Biochemist: The target is a polymerase beta nucleotidyltransferase domain-containing protein from the Parcubacteria group.

Target sequence: MISVPLLSQEFAELASERGLVLGVLFGSQATGKTHAQSDIDIGFIAERRLGLREIAELQEELMTKTGYGNIELVDLKNAPPLLLKKVAEEGVLLYEQEVDLFNRFKVYSIKLYMEARPLYKLQGASIQSFIKRHA

Starting nanobody, numbered sequentially along the chain: QVQLQESGGGLVQAGGSLRLSCAVSGIAVSSAAMYWYRQAPGKQRELVAIIQRRGYTHYADSAKGRFTISRDNTKNTVYLQMDNLKPEDTAVYYCNAKDGFASYWGQGTQVTVSS

Structure prediction before any mutation:
């Protein structure tokens, strides 16, 4: 069983060193639906966009500092709307640089998801059905 | 025993495409984070793409928009689709599986892109 306080403490320490502004635990560890090989999924936002090597290095550093070998970092600036919604709904805050940053993230993420739902596909299918019925 | 076997490399003209495969035995590809690295002669090995256990993907800037990592859990295989290849993509490509602190490597497959 993982320690959220340990994750939060170690993430916050790296955040000051590496310019991270938000860290959120999500997935099975956040919901408590865990098994022996469950991932530790952490979404992050950084002040500047991090490259692939930098993300991998951060992940390795967190693994080393916490002793957890199954940490996976996800850059929330590059995440699709469905993932952002999941993080917003399930997420446990590890670190925020500014008060209410996670709350603002939640509002944004839910709003973006609602706008990105396949309304055009459904609307298109409904339009085709209407055309067939009234042609 | 965990084994990784890359295939699909070869010689291709600039602008062409190749699909690399990494066949995995001994662990399920869905239970590990899967990585593709490459190493050109005289250069340091560099990370190209990652597919995480949950299926999320990450790419190096040099690969974004041209390369796609994917996996097939039924074949226990990870792929790297490489499109619009350039001479600077010439390298030995290595598959790597990370399962906790354990790390497993394939032997590599040569990709050569002619101008």
């Amino acid at each position: 069983m993982i320690s959220v306080p340990l994750l939060s403490q170690e993430f916050a320490e790296l955040a000051s060193e590496r310019g991270l502004v938000l860290g959120v635990l999500f997935g099975s560890q956040a919901t408590g639906k865990t098994h022996a090989q469950s991932d530790i999924d952490i979404g992050f936002i950084a002040e500047r966009r991090l490259g692939l090597r930098e993300i991998a290095e951060l992940q390795e550093e967190l693994m080393t500092k916490t002793g957890y070998g199954n940490i996976e970092l996800v850059d929330l600036k590059n995440a699709p709307p469905l993932l952002l919604k999941k993080v917003a709904e399930e997420g446990v805050l590890l670190y925020e640089q500014e008060v209410d940053l996670f709350n603002r993230f939640k509002v944004y993420s839910i709003k973006l998801y609602m706008e990105a739902r396949p309304l055009y596909k459904l609307q298109g299918a409904s339009i085709q059905s209407f055309i067939k019925r009234h042609a | 025993q965990v084994q990784l076997q890359e295939s699909g490399g070869g010689l291709v003209q600039a602008g062409g495409s190749l699909r690399l495969s990494c066949a995995v035995s001994g662990i399920a590809v869905s239970s590990a984070a899967m990585y593709w690295y490459r190493q050109a002669p005289g250069k340091q090995r560099e990370l190209v793409a990652i597919i995480q256990r949950r299926g999320y993907t990450h790419y190096a800037d040099s690969a974004k928009g041209r390369f796609t990592i994917s996996r097939d859990n039924t074949k226990n295989t990870v792929y790297l689709q490489m499109d619009n290849l350039k001479p600077e993509d010439t390298a030995v490509y290595y598959c790597n599986a990370k399962d906790g602190f354990a790390s497993y490597w394939g032997q590599g497959t040569q990709v050569t892109v002619s101008s």

Structural biologist: Nothing here is measured in a lab: the structures are predicted, and each effect is judged from a model's assessment of the interface.

Biochemist: The first step is Y35->T, in the binder's CDR1. What happens?

Structural biologist: Y35 hydrogen-bonds to target Q59. With threonine, computed binding goes down sharply, and the nanobody cannot be placed reliably. Threonine is probably too short to reach the target helix. The starting design remains the template, our best so far.

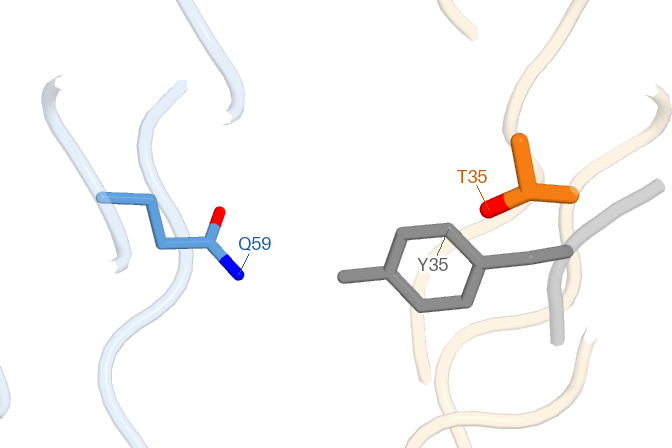
Binder Y35->T beside target Q59, with the old side chain gray, the new one orange and target residues blue. Throughout, dashed lines are the polar contacts of just the one model drawn; the text follows the consensus of the predictions, so the two can differ.

Biochemist: What about Y56->W, H58->M and G100->P together?

Structural biologist: In CDR2, Y56 rests against target V74 and L83, and H58 against target L52. In CDR3, G100 grazes target M63 and G69. Computed binding falls steeply, leaving no trustworthy pose. Tryptophan might crowd its site or proline distort the loop, but their effects cannot be separated here.

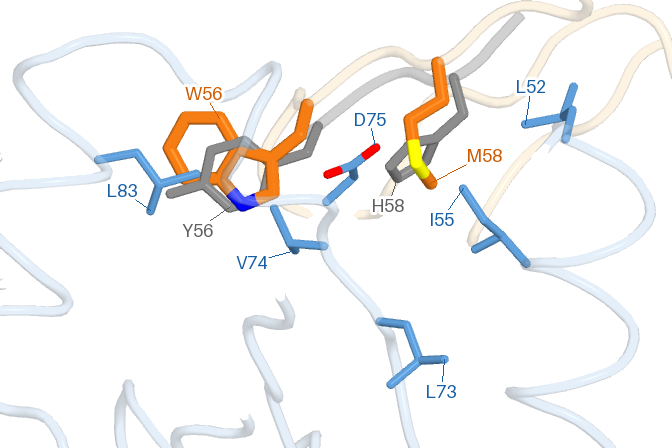
Binder H58->M and Y56->W with target L52, V74 and L83.

Biochemist: And R53->L alone, in CDR2?

Structural biologist: R53 lies against target D39, N70 and E72, with a salt bridge to D39 and a backbone hydrogen bond to E72. Leucine sends computed binding far down. No dependable complex emerges, plausibly because a hydrocarbon cannot pair with this acidic patch.

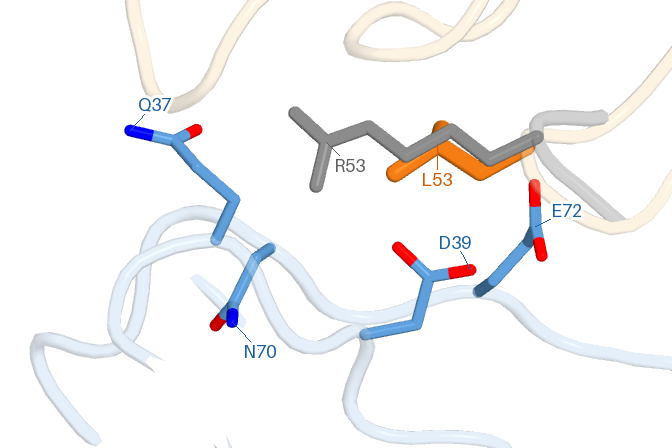
Binder R53->L with target D39, N70 and E72.

Biochemist: Suppose R53->F comes with A33->S and G100->S.

Structural biologist: Besides R53's acidic partners, this involves light contacts: CDR1's A33 with target E72, and G100 with target M63 and G69. Computed binding drops heavily, and the placement is uncertain. Losing the arginine is a likely contributor, given the previous step.

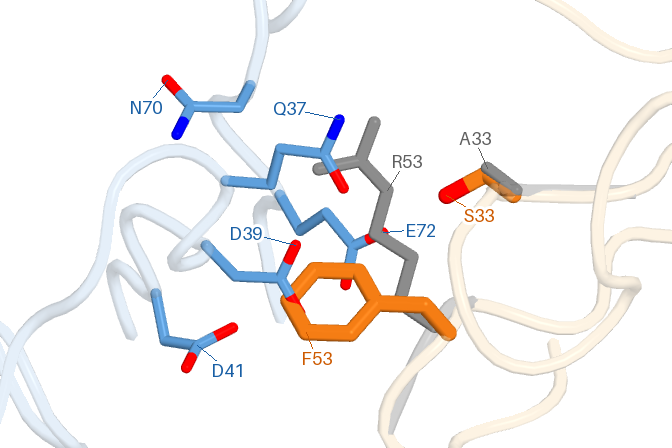
Binder R53->F and A33->S with target D39, N70 and E72.

Biochemist: What does F101->Y do in CDR3?

Structural biologist: F101 nestles against target M63 and the loop of G67, Y68 and G69. The result is a large fall in computed binding. There is no reliable structure to inspect, but the added hydroxyl may lack room or a hydrogen-bond partner.

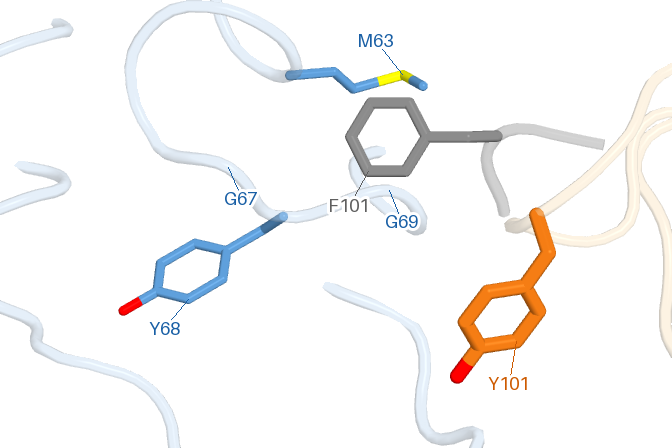
Binder F101->Y with target M63, G67, Y68 and G69.

Biochemist: How about A33->K, Q52->E and G100->Q?

Structural biologist: Binder Q52, in CDR2, leans on target E72 and hydrogen-bonds to the backbone of target L73, while A33 and G100 only skim the surface. Computed binding goes down a long way, without a settled pose. Glutamate could repel target E72, though either enlarged side chain could also clash.

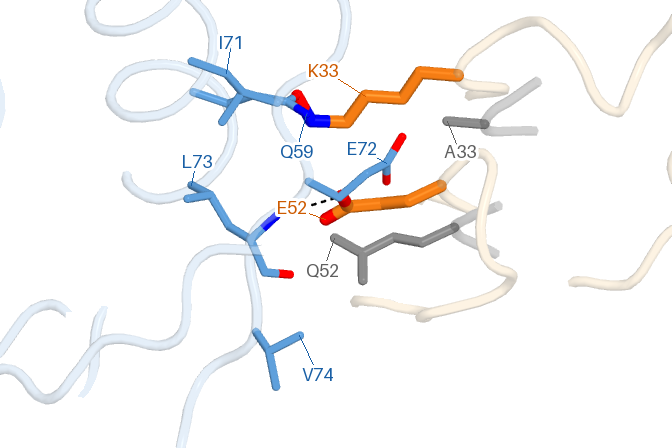
Binder Q52->E and A33->K with target Q59, E72 and L73.

Biochemist: Next come R54->K and Y56->R in CDR2, with K98->R in CDR3.

Structural biologist: R54 forms a salt bridge with target D41 but sits near the positive target K86. Y56 contacts target V74 and L83, and K98 scarcely reaches target E60. Computed binding goes up sharply, and this becomes the template.

K54 keeps the bridge and also touches target D39. R56 lies against target F26 and V74 and bridges to target D41 and E72, while R98 pairs with target E60. R53 loses its packing against target E72. Better charge matching probably explains the gain, but no single mutation can claim it.

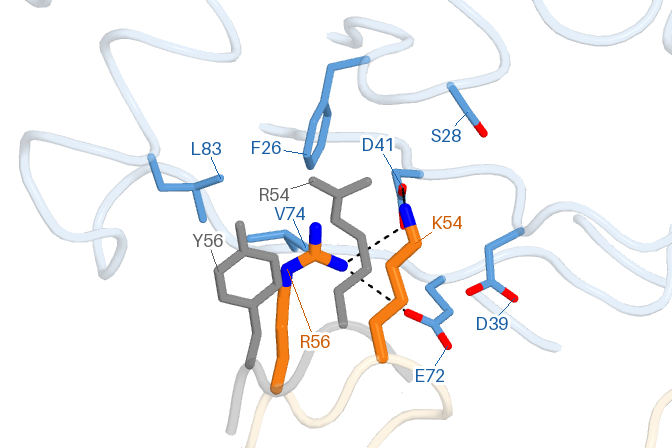
Binder R54->K and Y56->R with target F26, D39, D41, E72 and V74.

Biochemist: On this template, what does F101->Y do?

Structural biologist: F101 still sits against target M63 and G67 through G69. Computed binding again plunges, with no credible placement. The site appears to reject the hydroxyl in both backgrounds.

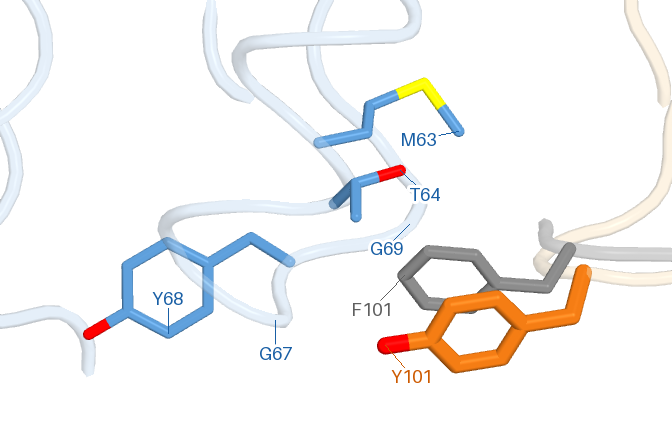
Binder F101->Y with target M63, T64 and G67 through G69.

Biochemist: And R56->K?

Structural biologist: R56 touches target F26 and V74 while pairing with target D41 and E72. Lysine brings computed binding down drastically, and the pose becomes unreliable. Positive charge alone seems insufficient: arginine's broad, flat guanidinium group can span neighboring carboxylates in a way that lysine's amine may not.

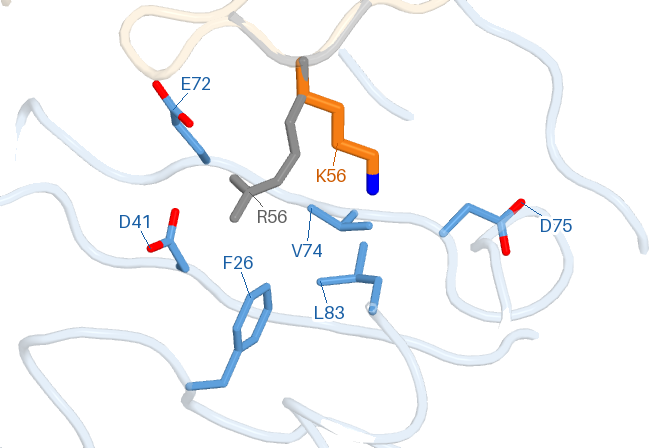
Binder R56->K with target F26, D41, E72 and V74.

Biochemist: What happens with Y35->W?

Structural biologist: In the current template, Y35 only brushes target A56 and Q59. Computed binding goes up, and the mutation is kept. W35 settles against target A56, whose small side chain probably leaves space for the larger ring to fill.

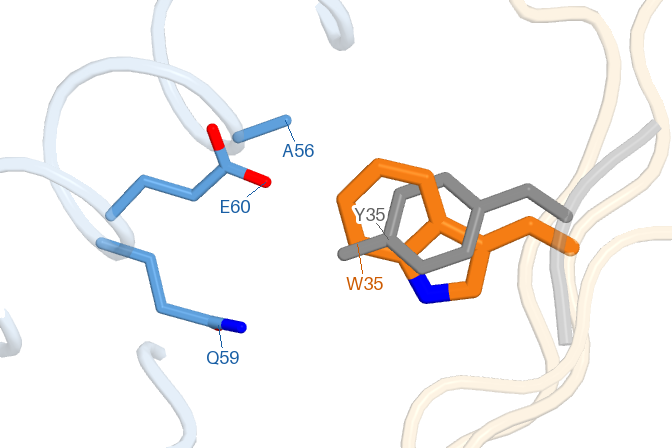
Binder Y35->W with target A56, Q59 and E60.

Biochemist: And H58->M by itself?

Structural biologist: H58 now makes only glancing contact with target L52 and L73. Methionine raises computed binding and joins the template. It fits against target L52, although binder K54 loses its salt bridge to target D41. A flexible, nonpolar chain likely suits that leucine better than a polar ring. In the second step, the accompanying mutations or the different template may have hidden this benefit.

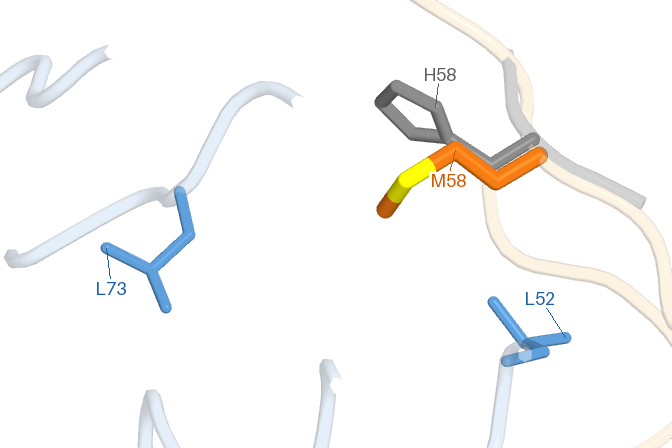
Binder H58->M with target L52 and L73.

Biochemist: What about A33->G?

Structural biologist: A33 just grazes target E72. Computed binding is essentially unchanged, so the template keeps alanine. Glycine makes no persistent contact, suggesting that the methyl group contributes little.

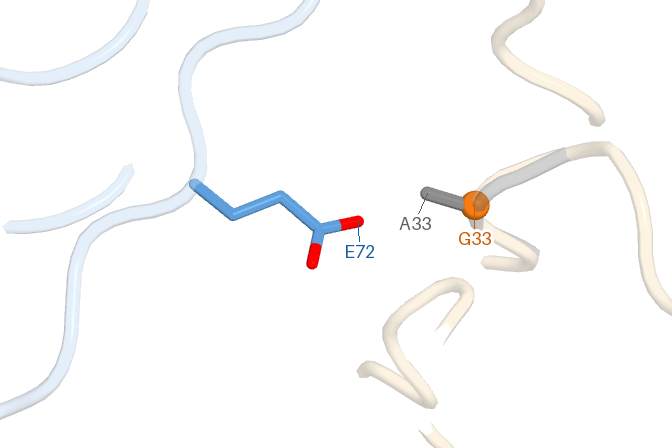
Binder A33->G beside target E72.

Biochemist: How does Q52->T fare?

Structural biologist: Q52 contacts target E72 and hydrogen-bonds to the main chain of target L73. Computed binding goes down steeply. Threonine still touches E72, but the hydrogen bond disappears. Binder R53 also loses its packing against target D39 and E72 and its backbone bond to E72. Glutamine's reach may hold this stretch of CDR2 in position.

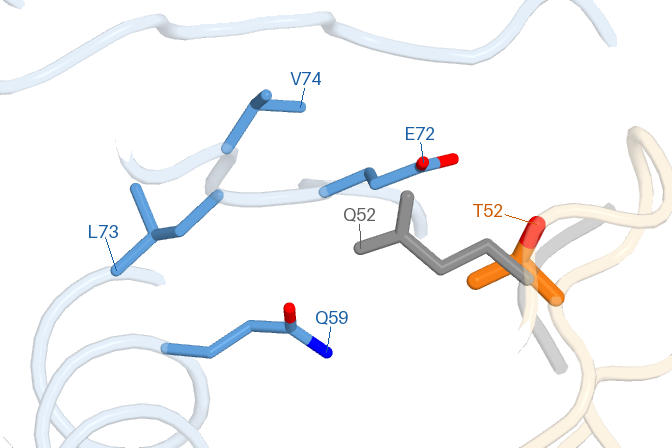
Binder Q52->T with target E72, L73 and V74.

Biochemist: And F101->L?

Structural biologist: The ring spans target M63, G67, Y68 and G69. With leucine, computed binding goes down. Contact with M63 and G69 survives, but packing against G67 and Y68 is lost, so leucine probably covers too little of the loop. Binder K54 regains its bridge to target D41, which does not compensate.

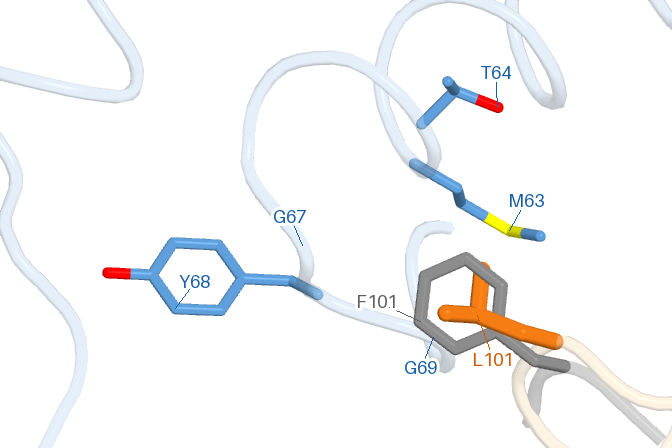
Binder F101->L with target M63, G67, Y68 and G69.

Biochemist: Take I50->L, R53->P and F101->W together.

Structural biologist: I50, in CDR2, rests on target L52. R53 engages target D39 and E72, and F101 covers target M63 and the adjoining loop. Computed binding suffers a large drop, and no clear pose remains. Proline removes both arginine's charge and its backbone NH, making it a suspect, but the other mutations are never tested alone.

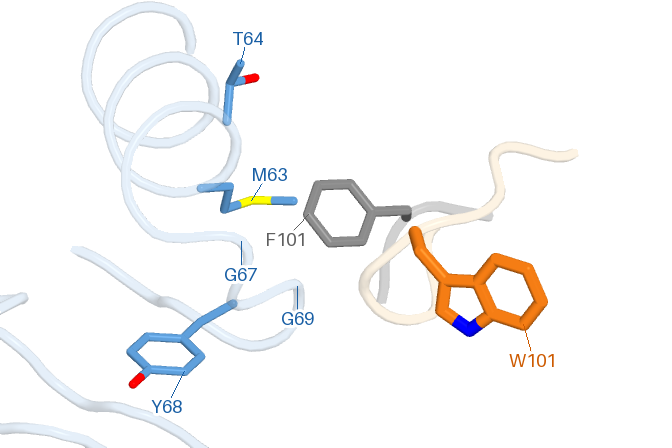
Binder F101->W with target M63, G67, Y68 and G69.

Biochemist: What does W35->Q do?

Structural biologist: W35 lies against target A56. Computed binding declines. Glutamine finds no lasting contact, although the bridge from binder K54 to target D41 returns. Together with the threonine and tyrosine results, this suggests that the position needs a broad aromatic surface.

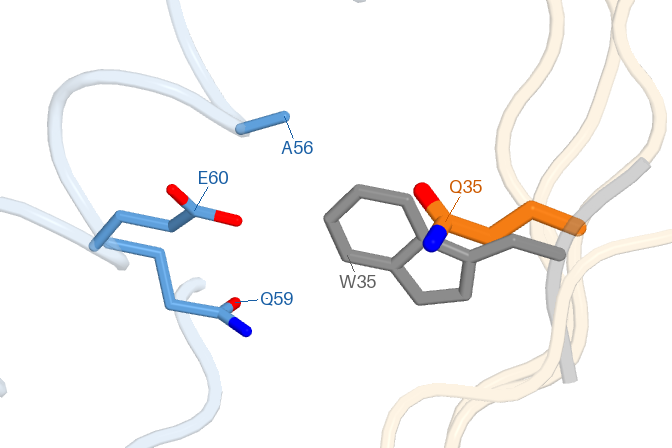
Binder W35->Q with target A56, Q59 and E60.

Biochemist: And Y59->F, in CDR2?

Structural biologist: Binder Y59 only skims target L52. Computed binding holds about level, and the template stays. Phenylalanine makes the same faint contact, so the hydroxyl seems unimportant here.

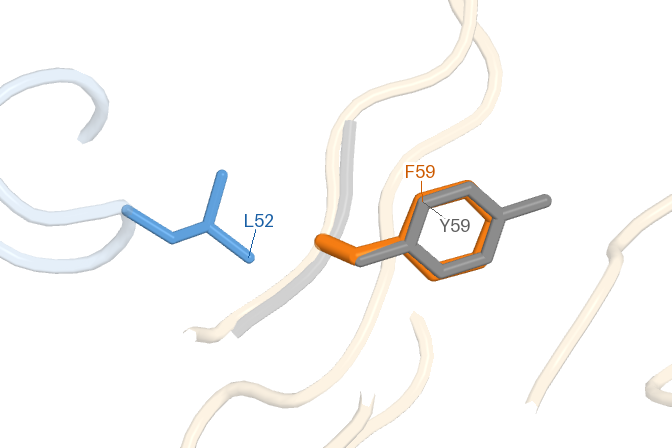
Binder Y59->F beside target L52.

Biochemist: What about G100->E?

Structural biologist: G100 lightly touches target M63 and G69. Computed binding goes far down, with no convincing pose. Those faint contacts do not explain the loss. The loop may need glycine's flexibility or small size, or the acidic target surface may repel glutamate.

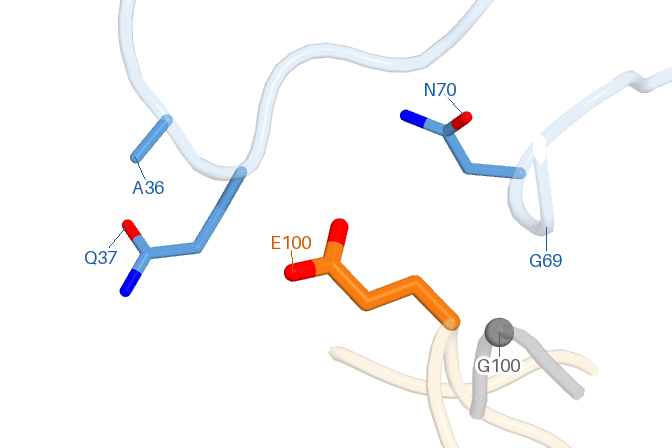
Binder G100->E with target A36, Q37, G69 and N70.

Biochemist: Which design comes out best overall?

Structural biologist: The one carrying Y35->W, R54->K, Y56->R, H58->M and K98->R. Its computed binding is far above the starting design's, and its interface is predicted with confidence.

Final sequence: QVQLQESGGGLVQAGGSLRLSCAVSGIAVSSAAMWWYRQAPGKQRELVAIIQRKGRTMYADSAKGRFTISRDNTKNTVYLQMDNLKPEDTAVYYCNARDGFASYWGQGTQVTVSS

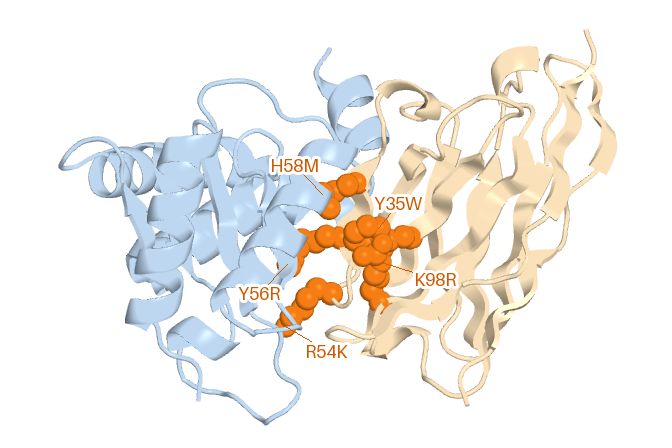
The whole final complex, with the target pale blue, the binder pale orange and side chains that differ from the start as orange spheres.

Biochemist: So what does this target want from a binder?

Structural biologist: The predictions favor arginines facing its acidic residues: binder R53 at target D39, and binder R56 between target D41 and E72. Binder R98 pairs with target E60, though its contribution is never isolated. Binder position 52 favors glutamine, which reaches the backbone of target L73.

Around that polar center, the predictions favor well-fitted nonpolar groups. Binder W35 covers target A56, binder M58 joins L47, I50 and A60 around target L52, and binder F101 fits target M63 and the G67 to G69 loop. Framework D61 also pairs with target R49, with binder K64's like charge nearby, but neither position is tested.

In the binder, they argue against small side chains at 35, threonine at 52, removing arginine at 53, even lysine at 56, glutamate at 100, and tyrosine or leucine at 101. Trimming the methyl at 33 or the hydroxyl at 59 makes little difference to computed binding.